# Mutational analysis of a nanobody against an archaeal ArsR-type protein

The target is an ArsR-type helix-turn-helix domain-containing protein from Candidatus Bathyarchaeota archaeon, and the sequence studied may be a single domain of it. Its modelled binding site consists mainly of strands and loops, where charged side chains lie beside a patch of isoleucines.

Target sequence: MNEDLLIKALASPGRLKILRLLFQEKELNISQVGKKVKLPYKSVNQHLKILKKVGFVEEEKIGRIRIFRVKEENKKCEILRKLFET

Starting binder, a 124-residue nanobody (VHH): QVQLQESGGGLVQTGGSLRLSCKASGRTSSILRVAWSRQAPGKQREFVASIRWDTGITYYSGSVKGRFTVSRDNAKETVYLQMNDLKPEDSAVYYCAAGPKTRYGFDIDNIDYWGRGTQVTVSS

Predicted complex (target, then binder):
């Protein structure tokens, strides 16, 4: 994992809120994410791009709907899950 | 392999309702999602609604949101599409499709498991 990408993924309160939300909700579409964290689409989209690149989040498309969820096969996600439970 | 069979189509008046069924059989444990799509004559096939097999999480196209409801019955391995407030533009052959989780997610345009379709006709 690229260290600069990992630092970027963890250094944003907005990005951490999105990640915590996805651990709680199993999956959400991009509109739901923006609504719940109260961020505009452009900001949410950028955060999700970074979370995908680092390997914490995966995207699925169904028609025009963009769905995001935690990438459960990533072992580092278990560490993050425990962090958010405190 | 997964086998799919749609049923419940028919002729209905504008404002009416129909309930479609999609019975899945075979290796259903591999299914991530079941999706409904539809195709009218001379039109491209379009996404209608989907439901995640394990969680029941649903998504809808904008054209049907608020009028259609997708649901599942785990014991019967069946997915339903309740269609309310039907309009002539909803007339189409409705297909259900099932897809496993791929490395890059569920892709409705490249699904290997389609049903045969059921005709819905909405008269004015």
């Amino acid at each position: 994992m690229n260290e600069d990408l990992l630092i970027k993924a963890l250094a944003s309160p907005g990005r951490l809120k999105i990640l915590r939300l996805l651990f709680q909700e199993k999956e959400l579409n991009i509109s739901q994410v923006g609504k719940k964290v109260k961020l505009p689409y452009k900001s949410v989209n950028q955060h999700l791009k970074i979370l995908k690149k680092v390997g914490f989040v995966e995207e699925e498309k169904i028609g025009r709907i963009r769905i995001f969820r935690v990438k459960e096969e990533n072992k580092k996600c278990e560490i993050l899950r425990k962090l958010f439970e405190t | 392999q997964v086998q799919l069979q749609e049923s419940g189509g028919g002729l209905v008046q504008t404002g009416g309702s129909l309930r479609l069924s999609c019975k899945a059989s075979g290796r259903t444990s591999s299914i991530l999602r079941v999706a409904w799509s539809r195709q009218a004559p001379g039109k491209q096939r379009e996404f209608v609604a989907s439901i995640r097999w394990d969680t029941g999480i649903t998504y809808y196209s904008g054209s049907v949101k608020g009028r259609f409801t997708v649901s599942r019955d785990n014991a019967k391995e069946t997915v339903y599409l309740q269609m309310n407030d039907l309009k002539p533009e909803d007339s189409a052959v409705y297909y259900c499709a099932a897809g496993p989780k791929t490395r890059y997610g569920f892709d409705i345009d490249n699904i290997d498991y389609w049903g045969r379709g059921t005709q819905v006709t909405v008269s004015s």

All structures and outcomes are computed predictions, assessed at the binding interface, and none is measured. Residues are numbered sequentially along each chain, without an antibody numbering scheme. Every mutation is made in the binder, on the best design so far, called the parent.

## CDR1 and CDR2 at the charged surface

The first design carries Tyr59Phe in CDR2. The original tyrosine hydrogen-bonds to target Glu27 and rests against Glu27, Ile65 and Ile67. For binding to the target, Tyr59Phe is predicted to be neutral, and the starting design remains the parent. Phenylalanine loses the hydrogen bond but keeps the packing and extends it to target Leu28 and Asn29, which may compensate for the missing hydroxyl.

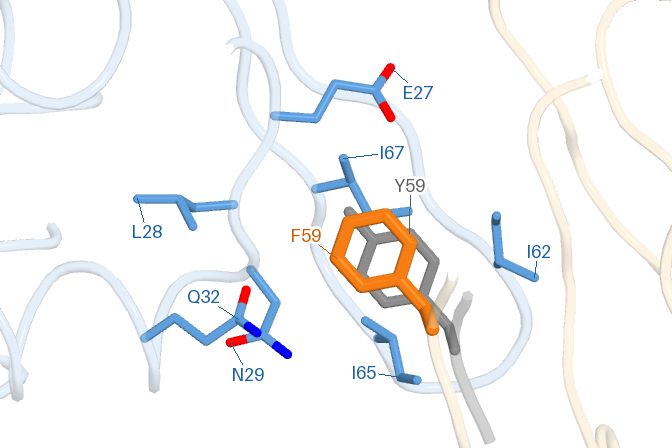
Tyr59Phe near target Glu27, Ile65 and Ile67, with the old side chain in gray, the new one in orange and target residues in blue. These views use one predicted model apiece and draw its polar contacts as dashes; the discussion ignores those that don't recur across predictions.

Leu32Phe replaces a CDR1 leucine that only grazes target Glu60 and Arg69. The prediction is a gain for binding, and this design becomes the parent. Phe32 lies against target Arg69. The larger, flat ring probably reaches a surface that leucine cannot cover, and aromatic faces pair well with the guanidinium group of arginine.

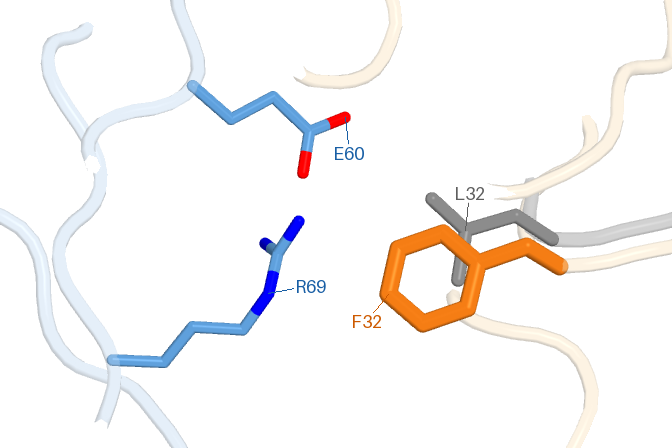
Leu32Phe with target Glu60 and Arg69.

Arg52Lys and Ile57Asp alter CDR2 together. Arg52 forms a salt bridge with target Glu27 while sitting near the positive Arg69, and Ile57 leans on the same glutamate. What the pair produces is far weaker predicted binding, so the parent is kept. The variant cannot be placed reliably on the target. Aspartate may repel Glu27, and lysine may fail to reproduce the arginine's bridge, but the two effects cannot be separated.

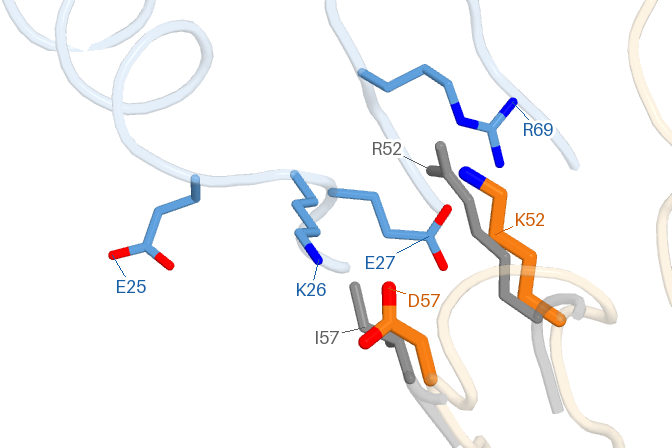
Arg52Lys and Ile57Asp with target Lys26, Glu27 and Arg69.

## CDR3 and the other loops around the target strands

The next design combines Thr55Asn in CDR2 with Gly105Ala in CDR3. Thr55 has marginal contact with target Lys26, as Gly105 does with target Glu60 and Arg69. The variant is predicted to be affinity-lowering and is set aside. Both new residues remain peripheral, while binder Phe106 exchanges its backbone hydrogen bond to target Glu60 for one with the Lys61 backbone. This suggests a shift in CDR3, but the contacts do not clearly explain the loss.

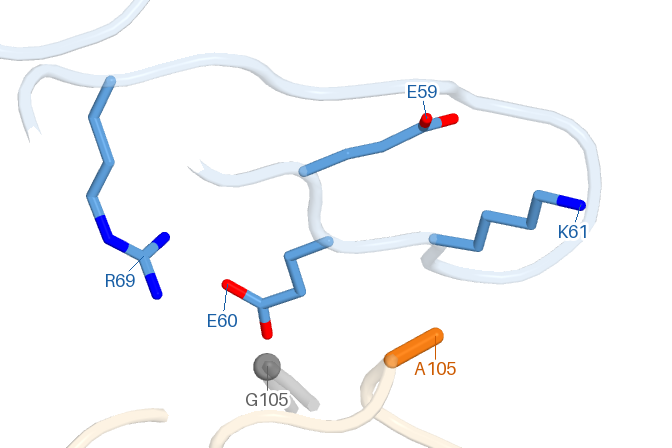
Gly105Ala with target Glu60, Lys61 and Arg69.

Phe106Asp removes a CDR3 ring that covers target Glu60 and Ile62, at a position that also makes a backbone hydrogen bond to Glu60. The modelled interaction with the target is essentially unaffected, and the parent stays. Asp106 gives up those contacts and forms a salt bridge with target Lys61, while binder Lys101 gains contact with target Arg69. The new interactions plausibly offset the lost ones.

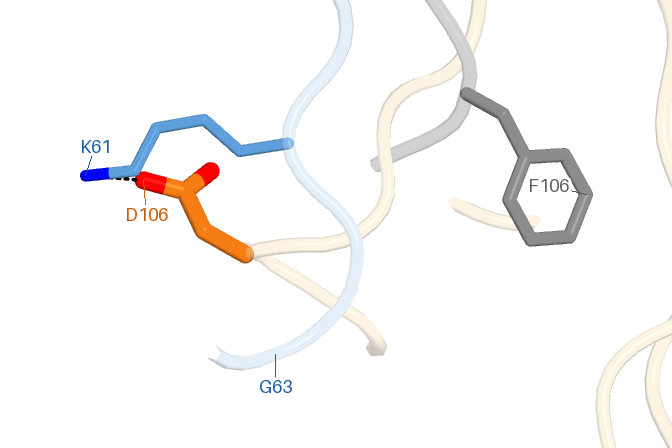
Phe106Asp with target Lys61 and Gly63, the parent binder being overlaid on the new pose.

Tyr104Ser shortens a CDR3 side chain that just brushes target Glu59. For computed binding, the mutation is neutral and is not adopted. Ser104 makes no persistent contact with the target, so the tyrosine ring appears to contribute little.

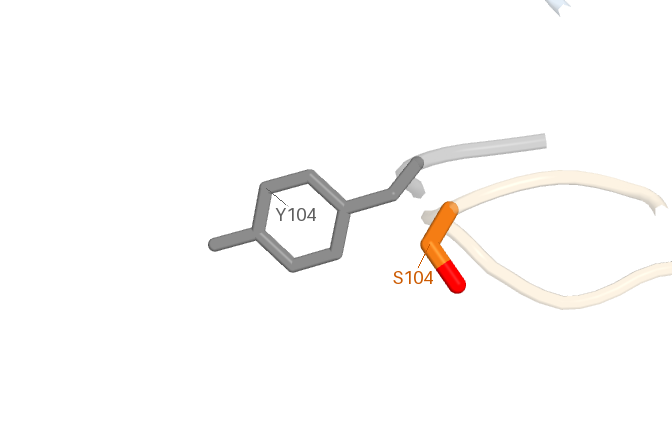
Tyr104Ser, with no target residue close enough to be drawn.

Phe32Val puts a small, branched side chain in place of the CDR1 ring that lies on target Arg69. The prediction is a loss for binding, and Phe32 is retained. Valine has no stable contact with the target, and a new backbone hydrogen bond between binder Phe106 and target Lys61 does not rescue the design. Like leucine, valine seems unable to cover Arg69.

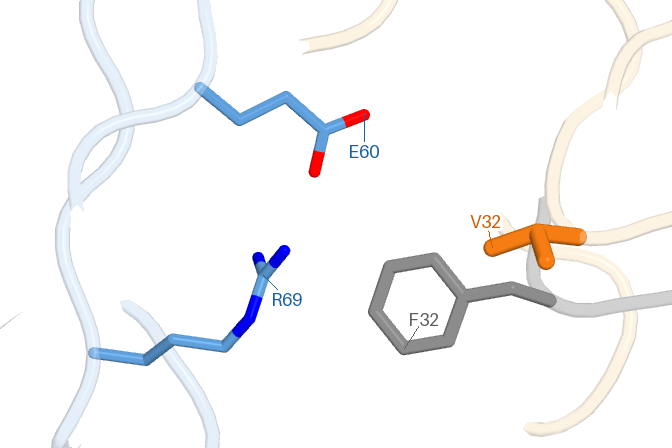
Phe32Val with target Glu60 and Arg69.

Arg52Ser and Gly105Arg remove an arginine from CDR2 and add one to CDR3. In the parent, Arg52 pairs with target Glu27, and Gly105 sits at the fringe of target Glu60 and Arg69. The combination produces weaker predicted binding and is dropped. No dependable pose emerges. One reading is that positive charge elsewhere cannot replace the bridge to Glu27, although Arg105 may carry its own cost near target Arg69.

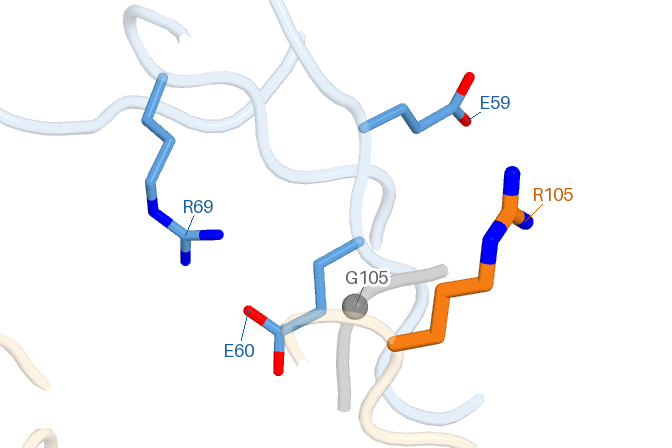
Gly105Arg with target Glu59, Glu60 and Arg69.

Tyr59His and Gly105His introduce a histidine into each of those loops. Tyr59 hydrogen-bonds to target Glu27 and also contacts Asn29, Ile65 and Ile67, whereas Gly105 hardly meets the target. The variant is computed to be affinity-preserving, leaving the parent in place. His59 hydrogen-bonds to target Glu27 and Asn29 and packs against Leu28, Asn29 and Ile67, but not Ile65. His105 reaches target Lys61. A polar aromatic ring thus appears able to do much of the work of Tyr59.

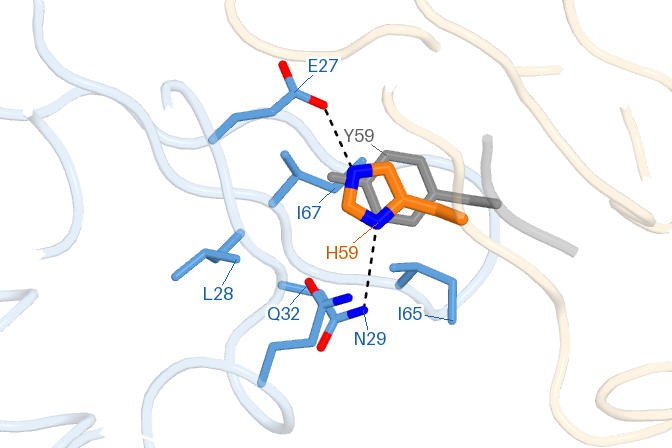
Tyr59His with target Glu27, Leu28, Asn29 and Ile67.

Gly105Met alone places a long, flexible side chain where glycine skirts target Glu60 and Arg69. The predicted interaction is largely unaffected, and glycine is kept. Met105 settles against target Lys61, but binder Phe106 loses its backbone hydrogen bond to target Glu60. The position evidently has room for bulk, and the two changes may cancel.

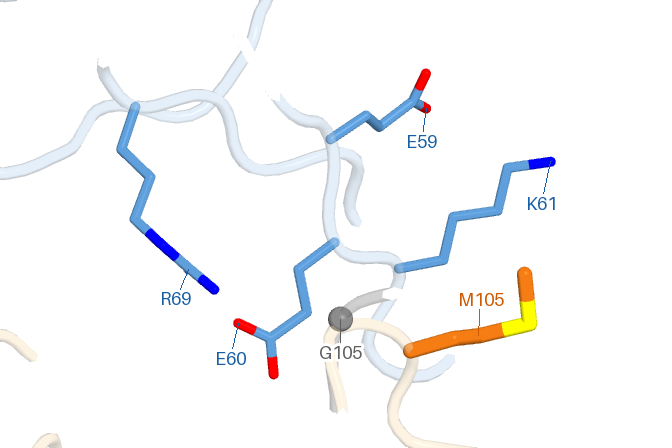
Gly105Met with target Glu60, Lys61 and Arg69.

Phe32Leu and Thr55Ser change the ring on target Arg69 and the threonine that lightly touches target Lys26. For binding to the target, the pair is predicted to be detrimental, and neither mutation is carried forward. Leu32 only grazes target Glu60, Ser55 stays marginal, and binder Lys101 loses its salt bridge to target Glu58. Removal of the ring is the likely cause, given the earlier comparison of leucine and phenylalanine alone, though Ser55 may contribute.

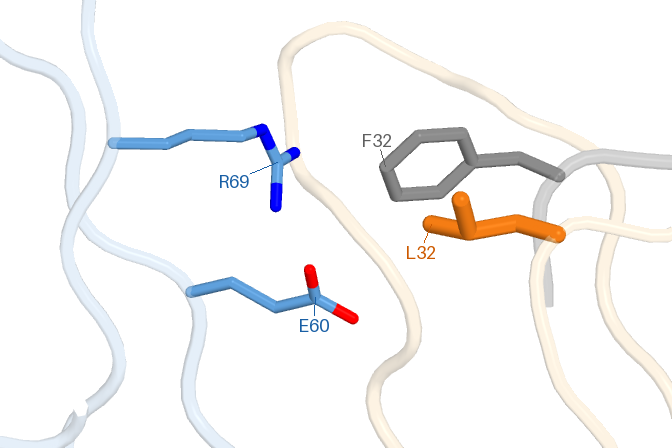
Phe32Leu with target Glu60 and Arg69.

## The target's isoleucine patch and Glu27

Ser50Pro in CDR2 is combined with Tyr104Ser in CDR3. In the parent, Ser50 scarcely reaches target Ile62, and Tyr104 scarcely reaches target Glu59. The computed result is a gain for binding, and both mutations enter the parent. Pro50 nestles against target Ile62 and Ile65, while Ser104 makes only glancing contacts. Binder Tyr59 adds contact with target Leu28, and framework Phe47 loses contact with target Gly63. Because Tyr104Ser alone is neutral, proline probably drives the gain, its nonpolar ring suiting the isoleucines better than a hydroxyl does.

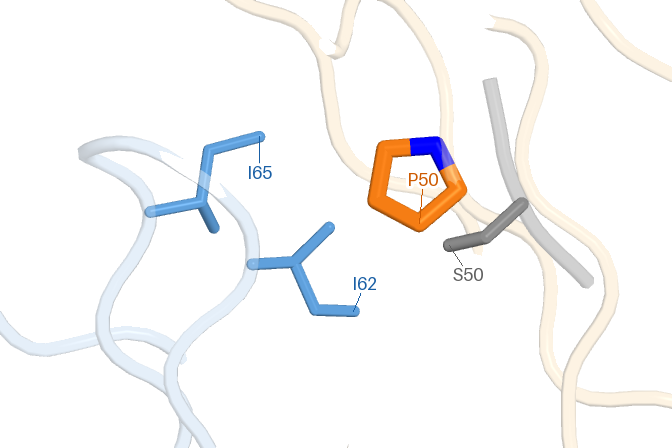
Ser50Pro with target Ile62 and Ile65.

Ile57Leu and Tyr59Asn change two CDR2 residues that contact target Glu27. Tyr59 hydrogen-bonds to it and also spans target Leu28, Asn29, Ile65 and Ile67. These mutations produce weaker modelled binding and are discarded. Leu57 touches target Lys26 and Glu27, while binder Thr55 loses its contact with Lys26. Asn59 hydrogen-bonds to target Asn29 but packs only against Ile67. The smaller footprint at position 59 is a plausible cause, although the design does not isolate it.

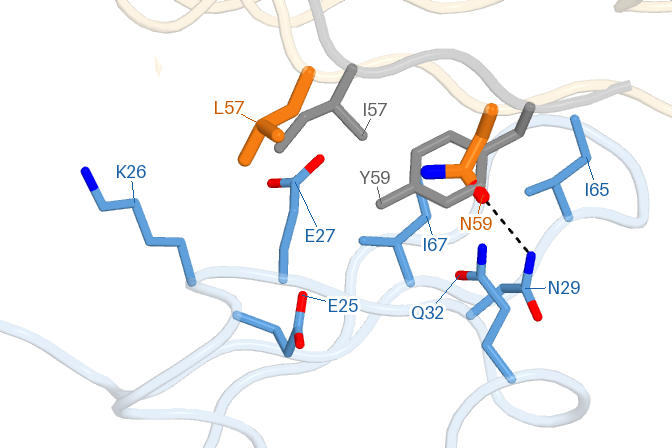
Tyr59Asn and Ile57Leu with target Lys26, Glu27, Asn29 and Ile67.

Arg33Lys and Arg52Lys exchange one basic side chain for another. Arg33, in CDR1, forms salt bridges with target Glu27 and Glu60 and lies against Glu60 and Ile62, while Arg52 also pairs with Glu27. The variant is predicted to be strongly affinity-lowering, and the parent stands. Its placement is too uncertain for contacts to be assigned. Since charge is conserved, the reach and hydrogen-bonding geometry of arginine probably matter at one or both positions.

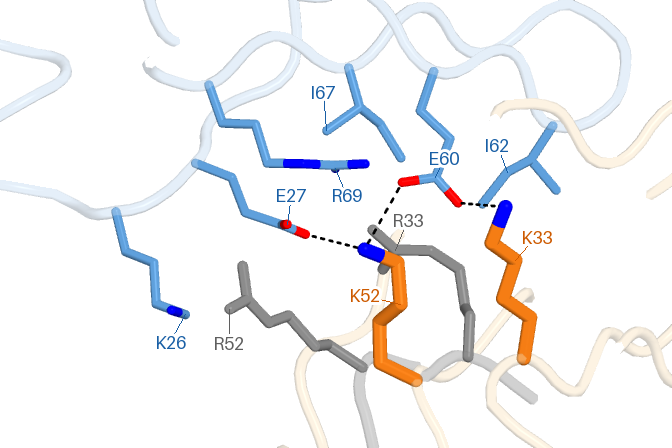
Arg33Lys and Arg52Lys with target Glu27, Glu60, Ile62 and Arg69.

Tyr59Leu substitutes an aliphatic side chain for the tyrosine that links target Glu27 to the Ile65 and Ile67 surface. The predicted interaction suffers severely, so Tyr59 stays. No trustworthy pose is obtained. Phenylalanine is tolerated here in the starting design, which suggests that the position needs a flat aromatic ring and that hydrophobicity alone is insufficient.

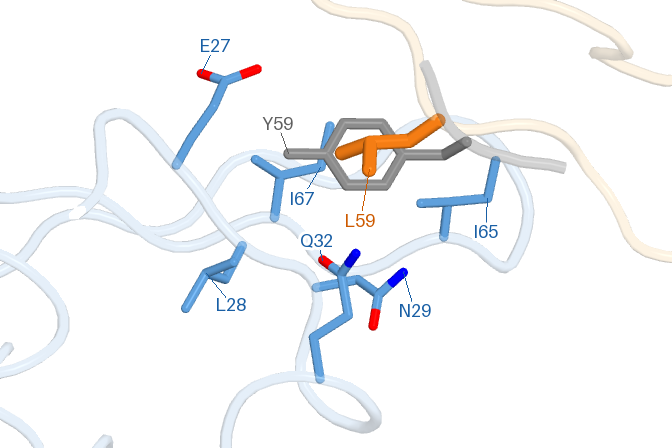
Tyr59Leu with target Glu27, Asn29, Ile65 and Ile67.

## CDR3 along target Glu58 to Ile62

Gly99Asn and Phe106Trp both lie in CDR3. Gly99 has no lasting contact with the target, and Phe106 rests on target Glu60 and Ile62. For binding to the target, the pair is predicted to be beneficial, and this design becomes the parent. Trp106 keeps the packing and hydrogen-bonds to Glu60, and the backbones of binder Trp106 and Ser104 both hydrogen-bond to that of target Lys61. Binder Arg33 loses contact with target Ile62, and Lys101 loses its bridge to target Glu58. The indole offers a hydrogen-bond donor that phenylalanine lacks, which may explain the gain. Asn99 still makes no stable contact but could shape the loop, so the credit belongs to the pair.

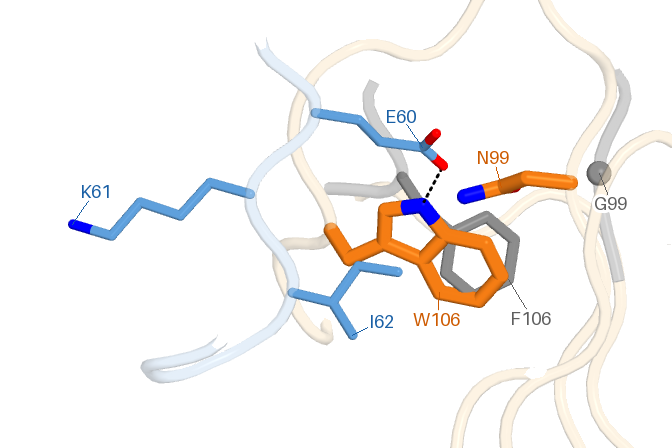
Phe106Trp and Gly99Asn with target Glu60, Lys61 and Ile62.

Arg103Asn and Ile111Val also fall in CDR3, where Arg103 skims target Glu60 and Ile111 has no consistent target contact. The predicted effect on binding is negligible, and the parent is retained. Asn103 contacts target Glu58, while Val111 remains uninvolved. Binder Lys101 and Thr102 gain packing against target Arg69 and Glu60, respectively, and Thr102 adds a backbone hydrogen bond to Arg69. Ser104, however, loses its backbone bond with target Lys61, so the loop appears to trade one set of contacts for another.

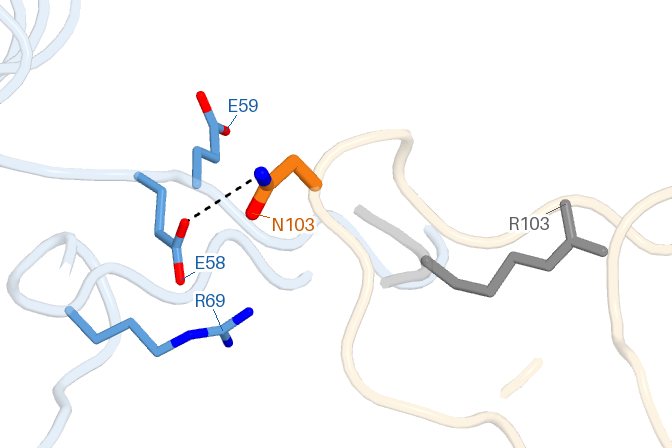
Arg103Asn with target Glu58, Glu59 and Arg69, the parent binder being overlaid on the new pose.

## The interface as a whole

The best design carries Leu32Phe, Ser50Pro, Gly99Asn, Tyr104Ser and Phe106Trp. Its predicted binding is far better than that of the starting nanobody, and its interface is modelled with moderate confidence.

Final sequence: QVQLQESGGGLVQTGGSLRLSCKASGRTSSIFRVAWSRQAPGKQREFVAPIRWDTGITYYSGSVKGRFTVSRDNAKETVYLQMNDLKPEDSAVYYCAANPKTRSGWDIDNIDYWGRGTQVTVSS

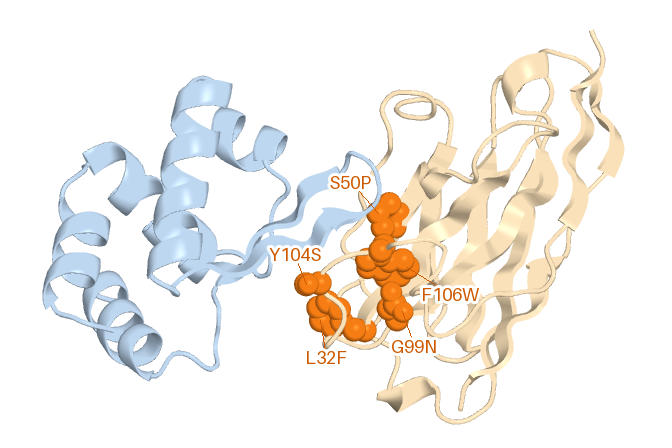
The final complex, with the target in pale blue, the binder in pale orange and side chains that differ from the start as orange spheres.

The predictions favor a binder that meets target Glu27 and Glu60 with arginines and covers the surrounding surface with rings. Binder Arg33 and Arg52 supply the salt bridges, although neither is tested alone. Position 32 favors phenylalanine against target Arg69. Position 59 favors an aromatic side chain between target Glu27 and the isoleucines, where the ring seems to matter more than the hydroxyl. Nonpolar binder residues complete this surface, with Phe47 on target Ile62, Pro50 on Ile62 and Ile65, and Ile57 on Glu27. In CDR3, Trp106, accompanied by Asn99, combines packing with hydrogen bonds along target Glu60 to Ile62, while positions 104 and 105 are more permissive.

The predictions disfavor aliphatic replacements for the rings at binder positions 32 and 59, lysine in place of both arginines, and the other combinations that remove Arg52, including one that puts an acid beside target Glu27. New CDR3 contacts offer little expected benefit when they merely replace existing ones.